# Editing a minibinder against a YybH family protein

The target is a YybH family protein from Pseudonocardiaceae.

Target sequence: MTTIGAVSAPPDFLAILDRVAVALDAIVAGDPGPYAALWADIDDVTLYGAWGTTERGHERVTRTFTWVASRFSDGTMEPPEYTVVVVSGGLGLTVGVERGVARVDGGPLQPITLRVTHGFRLLDGRWWLTHRHADHPPVDQRTL

Starting binder: MSEAYKRAKETLEFMEEHGSNEEAYEELKKIMEDYEESDDDEESEKEFDEKLHEFASKFVFMM

Backbone model:
Amino acid sequence: MTTIGAVSAPPDFLAILDRVAVALDAIVAGDPGPYAALWADIDDVTLYGAWGTTERGHERVTRTFTWVASRFSDGTMEPPEYTVVVVSGGLGLTVGVERGVARVDGGPLQPITLRVTHGFRLLDGRWWLTHRHADHPPVDQRTL
Amino acid sequence: MSEAYKRAKETLEFMEEHGSNEEAYEELKKIMEDYEESDDDEESEKEFDEKLHEFASKFVFMM
Repeated sequence: MTTIGAVSAPPDFLAILDRVAVALDAIVAGDPGPYAALWADIDDVTLYGAWGTTERGHERVTRTFTWVASRFSDGTMEPPEYTVVVVSGGLGLTVGVERGVARVDGGPLQPITLRVTHGFRLLDGRWWLTHRHADHPPVDQRTL
Repeated sequence: MSEAYKRAKETLEFMEEHGSNEEAYEELKKIMEDYEESDDDEESEKEFDEKLHEFASKFVFMM
């Protein structure tokens, strides 16, 4: 369920966002399949990962998420908390926060919090993920 | 060679091939080097495992 208020995006785009929520939950449980299935099979897809990874192309992006999923277990993700959901022409943009918990390499359950921008394109009548940019929010900041 | 060491080495190799921020890369290298210089005993293995989990909690993999 999307946590943003009344959203005026098209129903088919909102349906893709529900699939994103399911896919993120699967990743942290060790299953990359649902997320990989959301990415367009074209050269112009990109991942700027929270660790500073830079990937271009469907094969490299999906291979990275396969590897990432292999390091997670016992995880769950909340539905993304969106601050922006915009659709214009054949482009979609979401900005929000992904939160959850997982084990990394069998370690203790730990929180996951990522600020994420996703880009989407309407291709042949269907919405596809084409871009992910993520980072960790700063935990230790000077506030004085 | 422990399973934790194998996973850490795999992580370092992935970072070298796919890129990473310099701080994360250098931190993992340091953890690996300290382990390689340590005694081969249960206490050293526990400390290594704890350092790796602490590392991972700061740098969520590839998401």

All structures and outcomes here come from computer prediction, with no binding measured.

## Variant 1: p.Lys58Asn, p.Val60Ile, p.Met62Gly

These edits lie in the binder's third helix. Lys58 has no steady contact, Val60 rests on target His136, and Met62 lies against target Trp51, Thr53 and Val68.

The variant ranks far better than the start and becomes the running best. Asn58 and Gly62 make backbone hydrogen bonds to target Trp51 and Ala50, respectively, while Ile60 nestles among target Trp67, Arg71, Phe72 and Val104. Glycine may let the backbones approach while isoleucine fills a largely hydrophobic patch, but no edit can be credited alone.

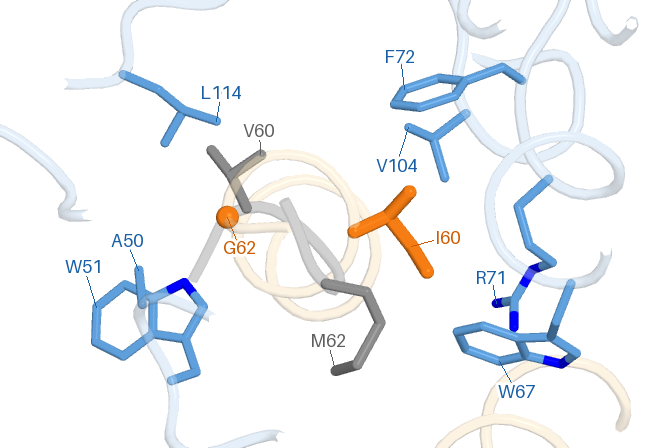
Edits p.Met62Gly and p.Val60Ile near target Ala50, Trp51, Trp67 and Phe72, with the old binder laid onto the new pose, old side chains gray, new ones orange and target residues blue. These views use one predicted model apiece and draw its polar contacts as dashes; the description keeps to bonds found in a majority of the models.

## Variant 2: p.Glu17Gln

In the first helix, binder Glu17 forms a salt bridge with target Arg63 and a backbone hydrogen bond to target Arg60.

The ranking is essentially unchanged, and the edit is not kept. Neutral glutamine retains only the backbone bond, suggesting that the salt bridge contributes little.

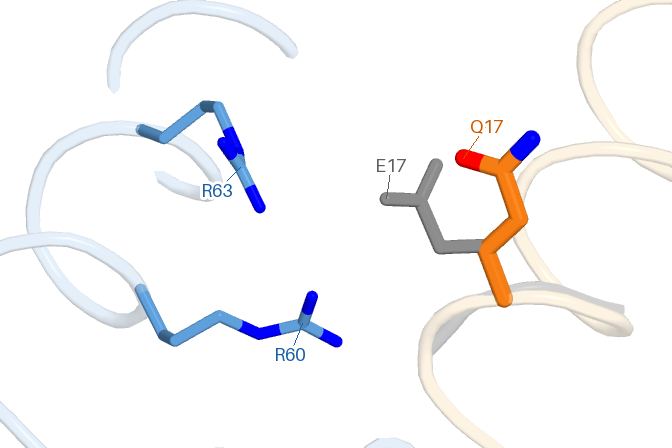
Edit p.Glu17Gln beside target Arg60 and Arg63.

## Variant 3: p.Thr11Ala

Binder Thr11, also in the first helix, hydrogen-bonds to target Arg71.

This variant underperforms by a wide margin in silico. Ala11 lies against target Trp51 and Trp67, the pose shifts, and binder Ser57 loses its contacts with target Val104 and Gln110. Threonine's hydroxyl probably helps position the helix, which a methyl group cannot do.

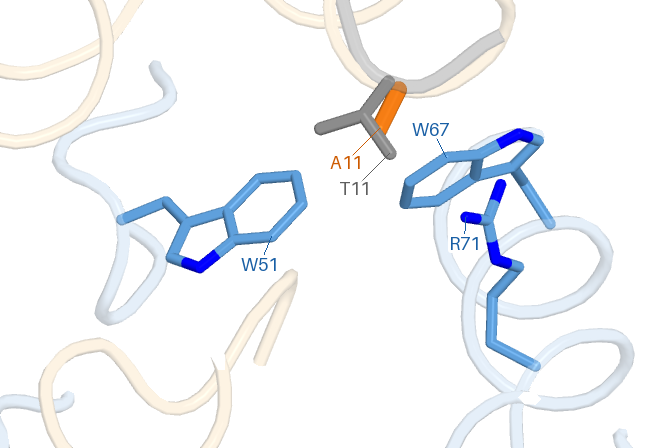
Edit p.Thr11Ala with target Trp51, Trp67 and Arg71.

## Variant 4: p.Thr11Met, p.Asn58Leu, p.Ile60Ser

Binder Thr11 bonds to target Arg71, Asn58 bonds to target Trp51, and Ile60 fills the patch around target Phe72.

The edits are predicted to weaken binding greatly. In a shifted pose, Met11 touches target Trp51, Trp67 and Arg71 without hydrogen bonding, Leu58 meets target Val139, and small, polar Ser60 only grazes the surface. Losing either the hydrogen bonds or the hydrophobic packing could be responsible.

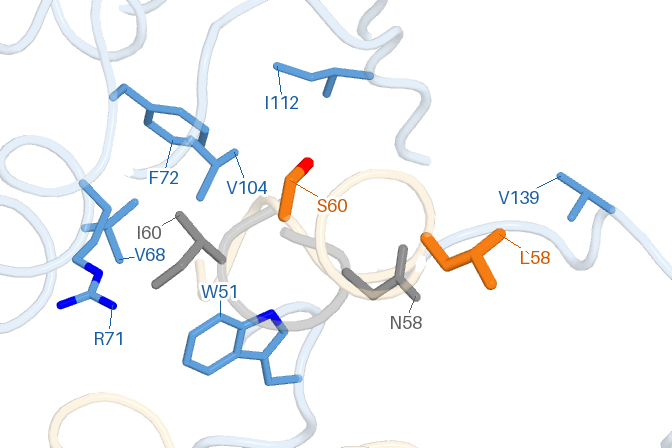
Edits p.Ile60Ser and p.Asn58Leu with target Trp51, Phe72, Val104 and Val139.

## Variant 5: p.Arg7Lys, p.Phe61Arg, p.Gly62Met

Binder Arg7, in the first helix, makes a salt bridge with target Asp105 but sits near the like charge of target Arg71. Phe61 contacts target Phe72, Val104, Gln110 and Ile112, and Gly62 pairs with the backbone of target Ala50.

The combination ranks far worse, with no reliable pose to inspect. A charge in the largely nonpolar site of Phe61 and added bulk at position 62 are both plausible causes.

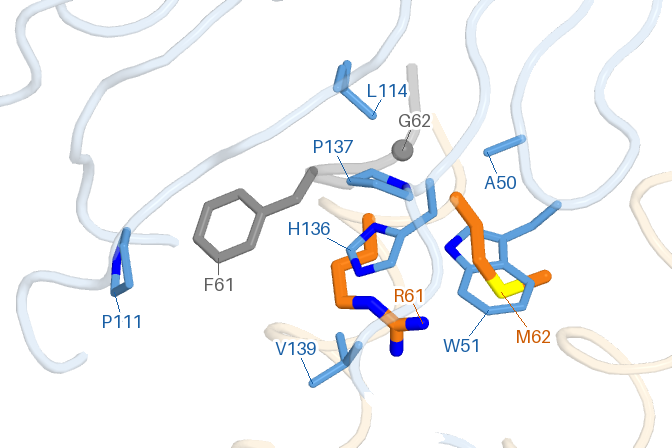
Edits p.Phe61Arg and p.Gly62Met laid onto the earlier design's pose, near target Ala50, Trp51, Leu114 and His136.

## Variant 6: p.Arg7Trp, p.Glu10Asp, p.Met63Tyr

Binder Arg7 pairs with target Asp105, and Glu10 brushes target Trp67 and Arg71. The terminal Met63 rests on target Thr53 and Val68, with a backbone hydrogen bond to target Arg132.

In silico, the variant underperforms severely. Its placement is too uncertain for contacts to explain why.

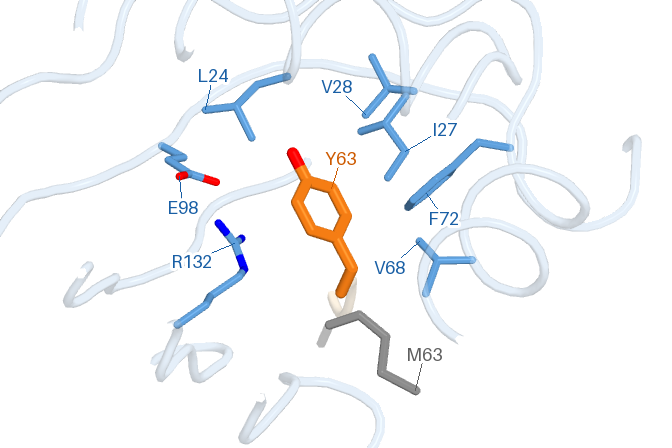
Edit p.Met63Tyr with target Val68, Phe72 and Arg132.

## Variant 7: p.Ser20Ala

Binder Ser20, in the loop after the first helix, lightly touches target Trp51, Gly52 and Thr53.

Alanine ranks better, and this variant becomes the running best. Its own contacts stay faint, while neighboring Asn21 gains packing against target Trp51 and binder Ile60 loses packing against target Val104. The loop may settle more favorably, but the contacts offer no clear explanation.

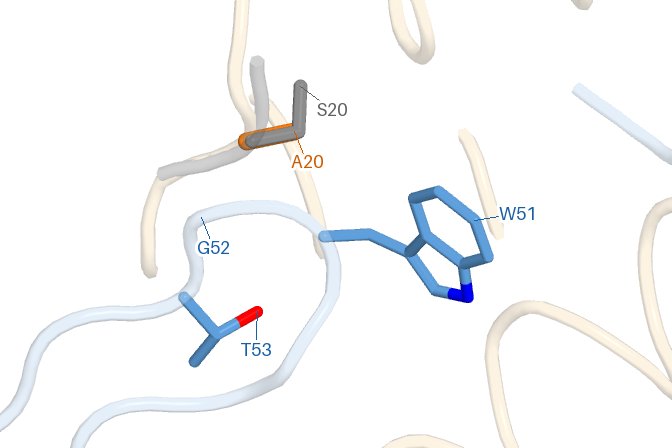
Edit p.Ser20Ala beside target Trp51, Gly52 and Thr53.

## Variant 8: p.Met63Tyr

Binder Met63, lying on target Thr53 and Val68, now changes alone.

The variant ranks level with the running best and is set aside. Tyr63 keeps the backbone bond to target Arg132, reaches target Leu47, Gly49 and Thr64, and hydrogen-bonds to target Thr53. The ring appears to fit, yet more contacts need not mean a better design.

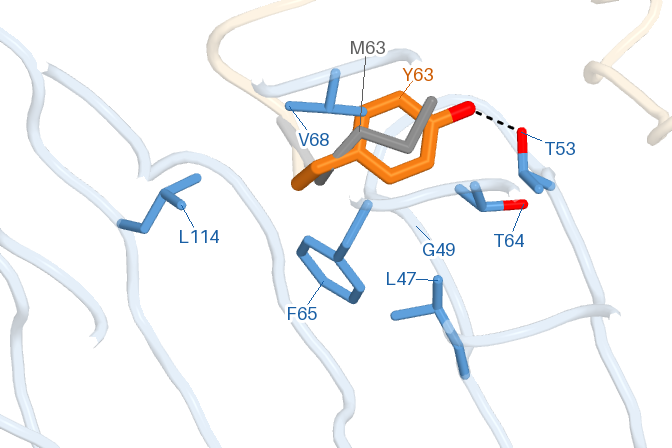
Edit p.Met63Tyr among target Leu47, Gly49, Thr53, Thr64 and Val68.

## Variant 9: p.His18Tyr, p.Ala20Arg, p.Asn58Ile

Binder His18, in the first helix, pairs with the backbone of target Thr54 and hydrogen-bonds to target Glu55, Arg60 and Thr64. Ala20 skims target Trp51 through Thr53, and Asn58 bonds to target Trp51.

A large weakening of binding is predicted. Tyr18 trades all those hydrogen bonds for one to target Glu59, Arg20 finds little to hold, and Ile58 touches target Trp51 without bonding. Tyrosine may be too long for histidine's polar network, though the other edits could share the blame.

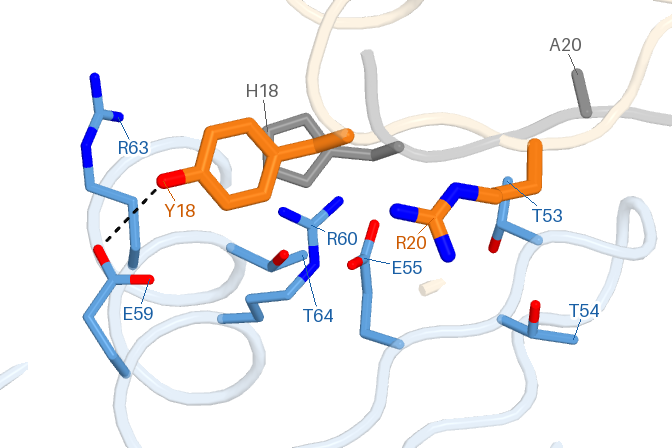
Edits p.His18Tyr and p.Ala20Arg with target Thr54, Glu55, Glu59 and Arg60.

## Variant 10: p.Phe55Ser

Binder Phe55, in the third helix, has no lasting contact with the target.

The ranking hardly moves, so the running best stands. Serine makes no steady contact either, suggesting that this position matters little to the interface.

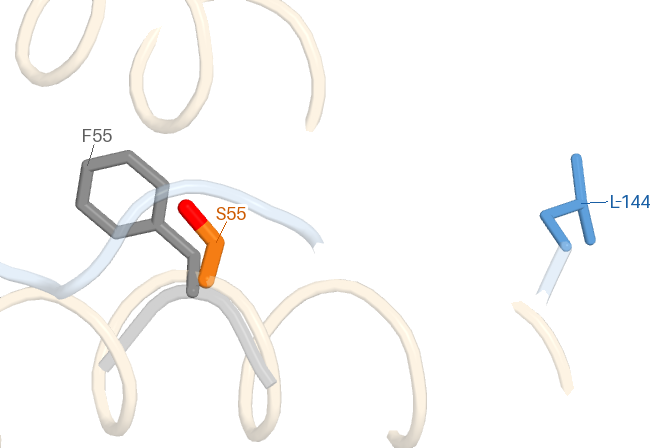
Edit p.Phe55Ser with target Leu144.

## Variant 11: p.Glu23Trp, p.His53Ala, p.Asn58Tyr

Binder Glu23, in the second helix, grazes target Leu144. His53, in the third, bonds to the backbone of target Val104 and touches target Pro108, while Asn58 bonds to target Trp51.

This set ranks much worse. Trp23 reaches target Trp51 and Leu144, Tyr58 shifts its backbone bond to target His136, and Ala53 loses contact. The added aromatic packing seemingly cannot replace the original hydrogen bonds.

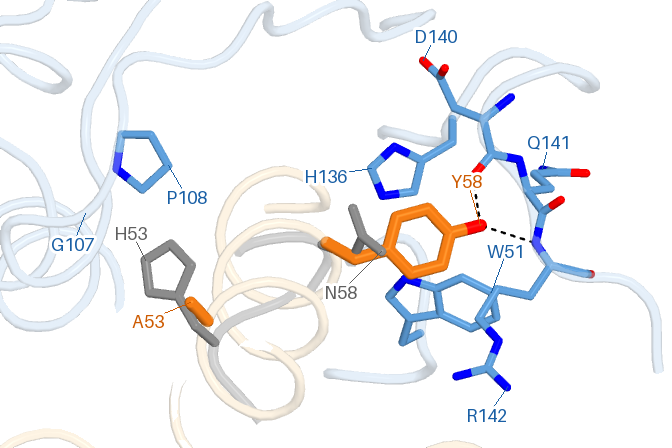
Edits p.Asn58Tyr and p.His53Ala with target Trp51, Pro108, His136 and Arg142.

## Variant 12: p.Gly62Met

Binder Gly62 makes a backbone-to-backbone hydrogen bond with target Ala50.

Restoring methionine is predicted to weaken binding sharply. Met62 lies against target Trp51 and Trp67 and bonds to target Thr53, but the Ala50 bond disappears and the pose shifts. The close backbone approach probably requires glycine's small size or flexibility. This edit alone could account for the outcome of variant 5.

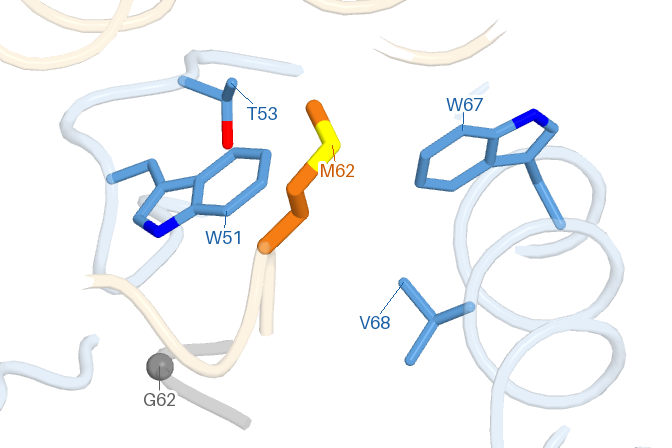
Edit p.Gly62Met with target Trp51, Thr53 and Trp67, the old binder laid onto the new pose.

## Variant 13: p.Phe14Tyr, p.Ala24Asp, p.Ser57Phe

Binder Phe14, in the first helix, lies on target Thr53, Thr64 and Trp67. Ala24, in the second, touches target Trp51. Ser57, in the third, touches target Val104 and hydrogen-bonds to target Gln110.

The variant underperforms heavily in silico and has no dependable pose. Each edit adds bulk at an existing contact, so crowding is possible, but the cause is unresolved.

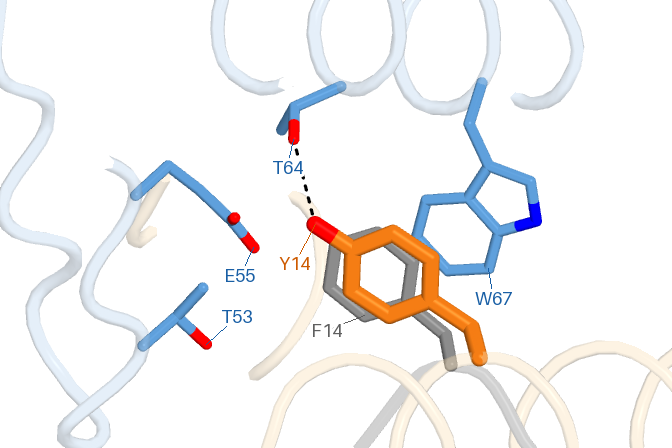
Edit p.Phe14Tyr with target Thr53, Glu55, Thr64 and Trp67.

## Variant 14: p.Arg7Lys, p.His53Asn, p.Met63Tyr

Binder Arg7 forms its salt bridge with target Asp105, His53 contacts target Val104 and Pro108, and Met63 rests on target Thr53 and Val68.

Together the edits outperform the running best in silico, and all three are carried forward. Lys7 touches target Arg71 and Asp105 without a salt bridge, Asn53 preserves the bond to the target Val104 backbone, and Tyr63 sits much as in variant 8. Binder Glu10 gains a hydrogen bond to target Trp67. Since tyrosine alone made no clear difference, the gain probably involves the other edits or the combination.

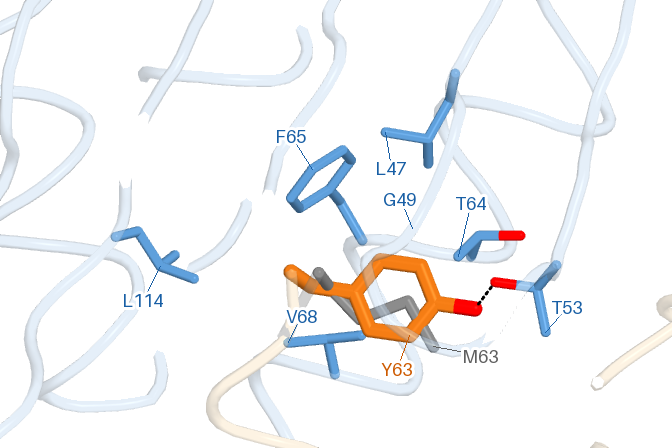
Edit p.Met63Tyr near target Leu47, Thr53, Thr64 and Val68.

## Variant 15: p.Ala20Gly, p.Asn53Leu, p.Tyr63Trp

Binder Ala20 skims target Trp51 through Thr53, and Asn53 bonds to target Val104. Tyr63 lies among target Leu47, Gly49, Thr64 and Val68, bonding to target Thr53 and Arg132.

The result ranks far worse. Gly20 scarcely touches target Gly52, and Leu53 meets target Gly107 with no hydrogen bond. Trp63 moves toward target Leu24, Ile27 and Phe72, giving up both of tyrosine's bonds. Again, extra nonpolar contact seems a poor exchange for hydrogen bonds.

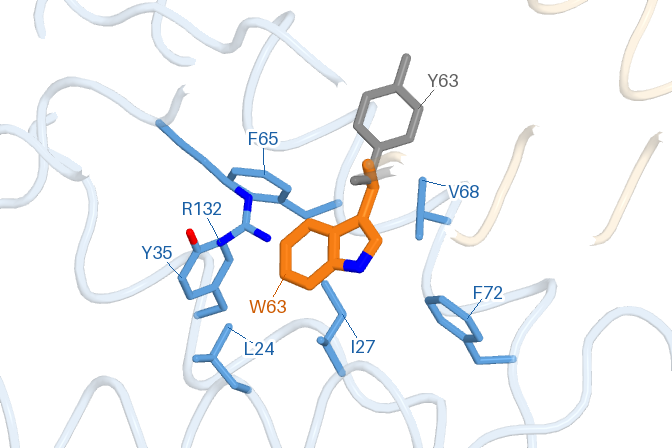
Edit p.Tyr63Trp among target Leu24, Ile27, Tyr35, Phe65 and Phe72.

## Variant 16: p.Ala56Leu, p.Ile60Arg, p.Tyr63His

Binder Ala56, in the third helix, brushes target Arg71, Val104 and Asp105. Ile60 contacts target Trp67, Arg71, Phe72 and Val104, and Tyr63 bonds to target Thr53 and Arg132.

Predicted binding weakens drastically, and no trustworthy pose emerges. Arginine at position 60 is a reasonable suspect, since it would bring positive charge into a hydrophobic patch beside target Arg71.

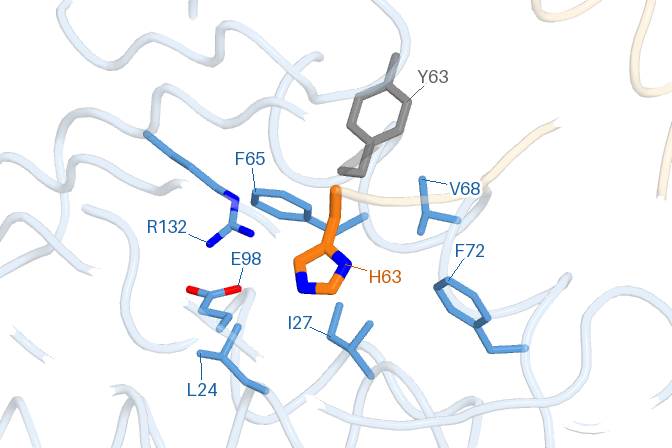
Edit p.Tyr63His with target Phe65, Val68, Phe72 and Arg132.

## Variant 17: p.Ala56Asn, p.Ser57Ala, p.Asn58Glu

Binder Ala56 grazes target Val104, Ser57 bonds to target Gln110, and Asn58 bonds to target Trp51.

This variant ranks far worse than the running best. Asn56 presses against target Val104, Ala57 loses the Gln110 bond, and Glu58 redirects its backbone bond to target His136. Binder Asn53 also loses its bond to target Val104. These polar links may jointly seat the third helix.

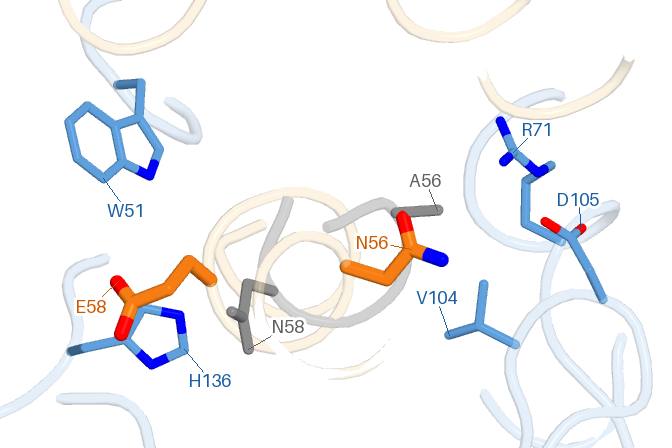
Edits p.Asn58Glu and p.Ala56Asn with target Trp51, Val104 and His136.

## Variant 18: p.Glu10Asp, p.Phe14Leu, p.Ser57Pro

Binder Glu10 hydrogen-bonds to target Trp67, Phe14 lies on target Thr64 and Trp67, and Ser57 bonds to target Gln110.

The edits are predicted to weaken binding substantially, leaving the pose uncertain. Shorter side chains might fall short of target Trp67, and proline could distort the third helix, but these effects cannot be separated.

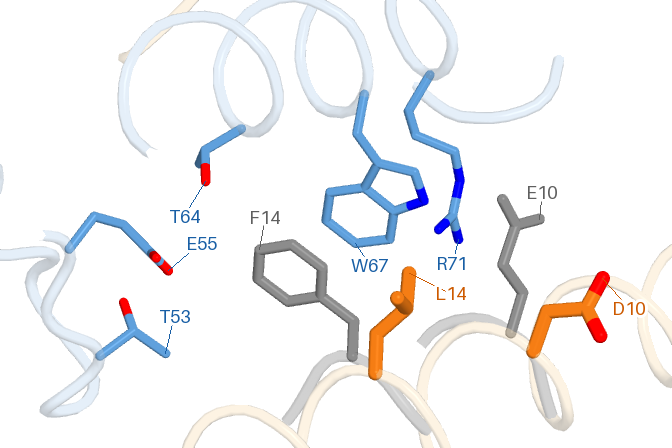
Edits p.Phe14Leu and p.Glu10Asp laid onto the earlier design's pose, beside target Thr64, Trp67 and Arg71.

## Variant 19: p.Asn21Lys, p.Asn53Gln, p.Phe61Met

Binder Asn21 bonds to the backbone of target Trp51, and Asn53 to that of target Val104. Phe61 contacts target Phe72, Val104, Gln110 and Ile112.

The ranking stays about the same, and the edits are not adopted. Lys21 retains the backbone pairing, Gln53 keeps its hydrogen bond, and Met61 holds all of phenylalanine's contacts except target Val104. The substitutions are probably tolerated because they preserve the essential chemistry.

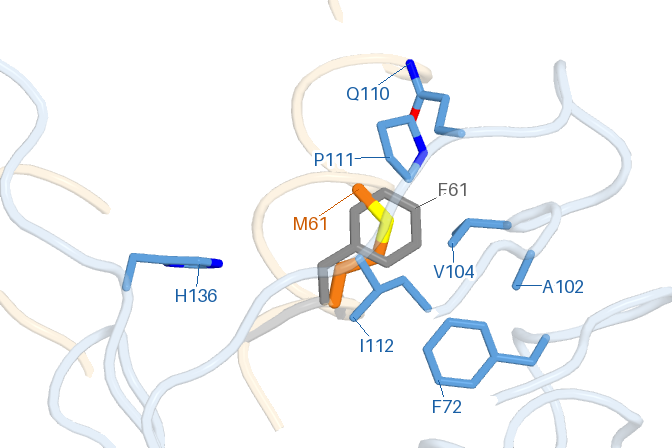
Edit p.Phe61Met among target Phe72, Val104, Gln110 and Ile112.

## The final design

Variant 14 is the overall best, ranking far better than the start with a confidently predicted interface. It carries p.Arg7Lys, p.Ser20Ala, p.His53Asn, p.Lys58Asn, p.Val60Ile, p.Met62Gly and p.Met63Tyr.

Final binder: MSEAYKKAKETLEFMEEHGANEEAYEELKKIMEDYEESDDDEESEKEFDEKLNEFASNFIFGY

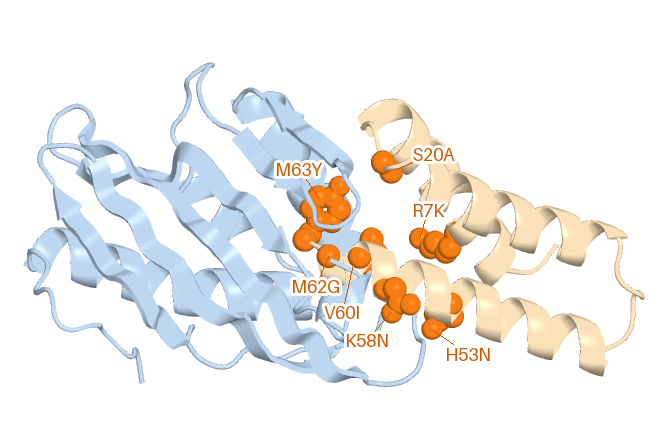
The final complex, with the target pale blue, the binder pale orange and side chains that differ from the start as orange spheres.

## What this target wants from a binder

The predictions favor close backbone contact with the target's Ala50–Trp51 loop, made by binder Asn21, Asn58 and Gly62. Single edits give the clearest support for glycine at binder position 62, threonine at 11 to bond with target Arg71, and alanine over serine at 20.

Combined edits suggest, less firmly, that the patch around target Phe72 prefers hydrophobic side chains: isoleucine at binder position 60 and phenylalanine or methionine at 61. The favored designs also keep Phe14 against target Trp67, His18 in its polar network, Ser57 bonded to target Gln110, and a side chain at 53 that can hydrogen-bond to the target Val104 backbone. Binder position 63 accepts methionine or tyrosine, while the charge at 17 and the ring at 55 appear dispensable.

The predictions disfavor bulk at binder position 62, charged or small polar residues in the hydrophobic patch, and larger side chains that gain packing at the expense of well-placed hydrogen bonds.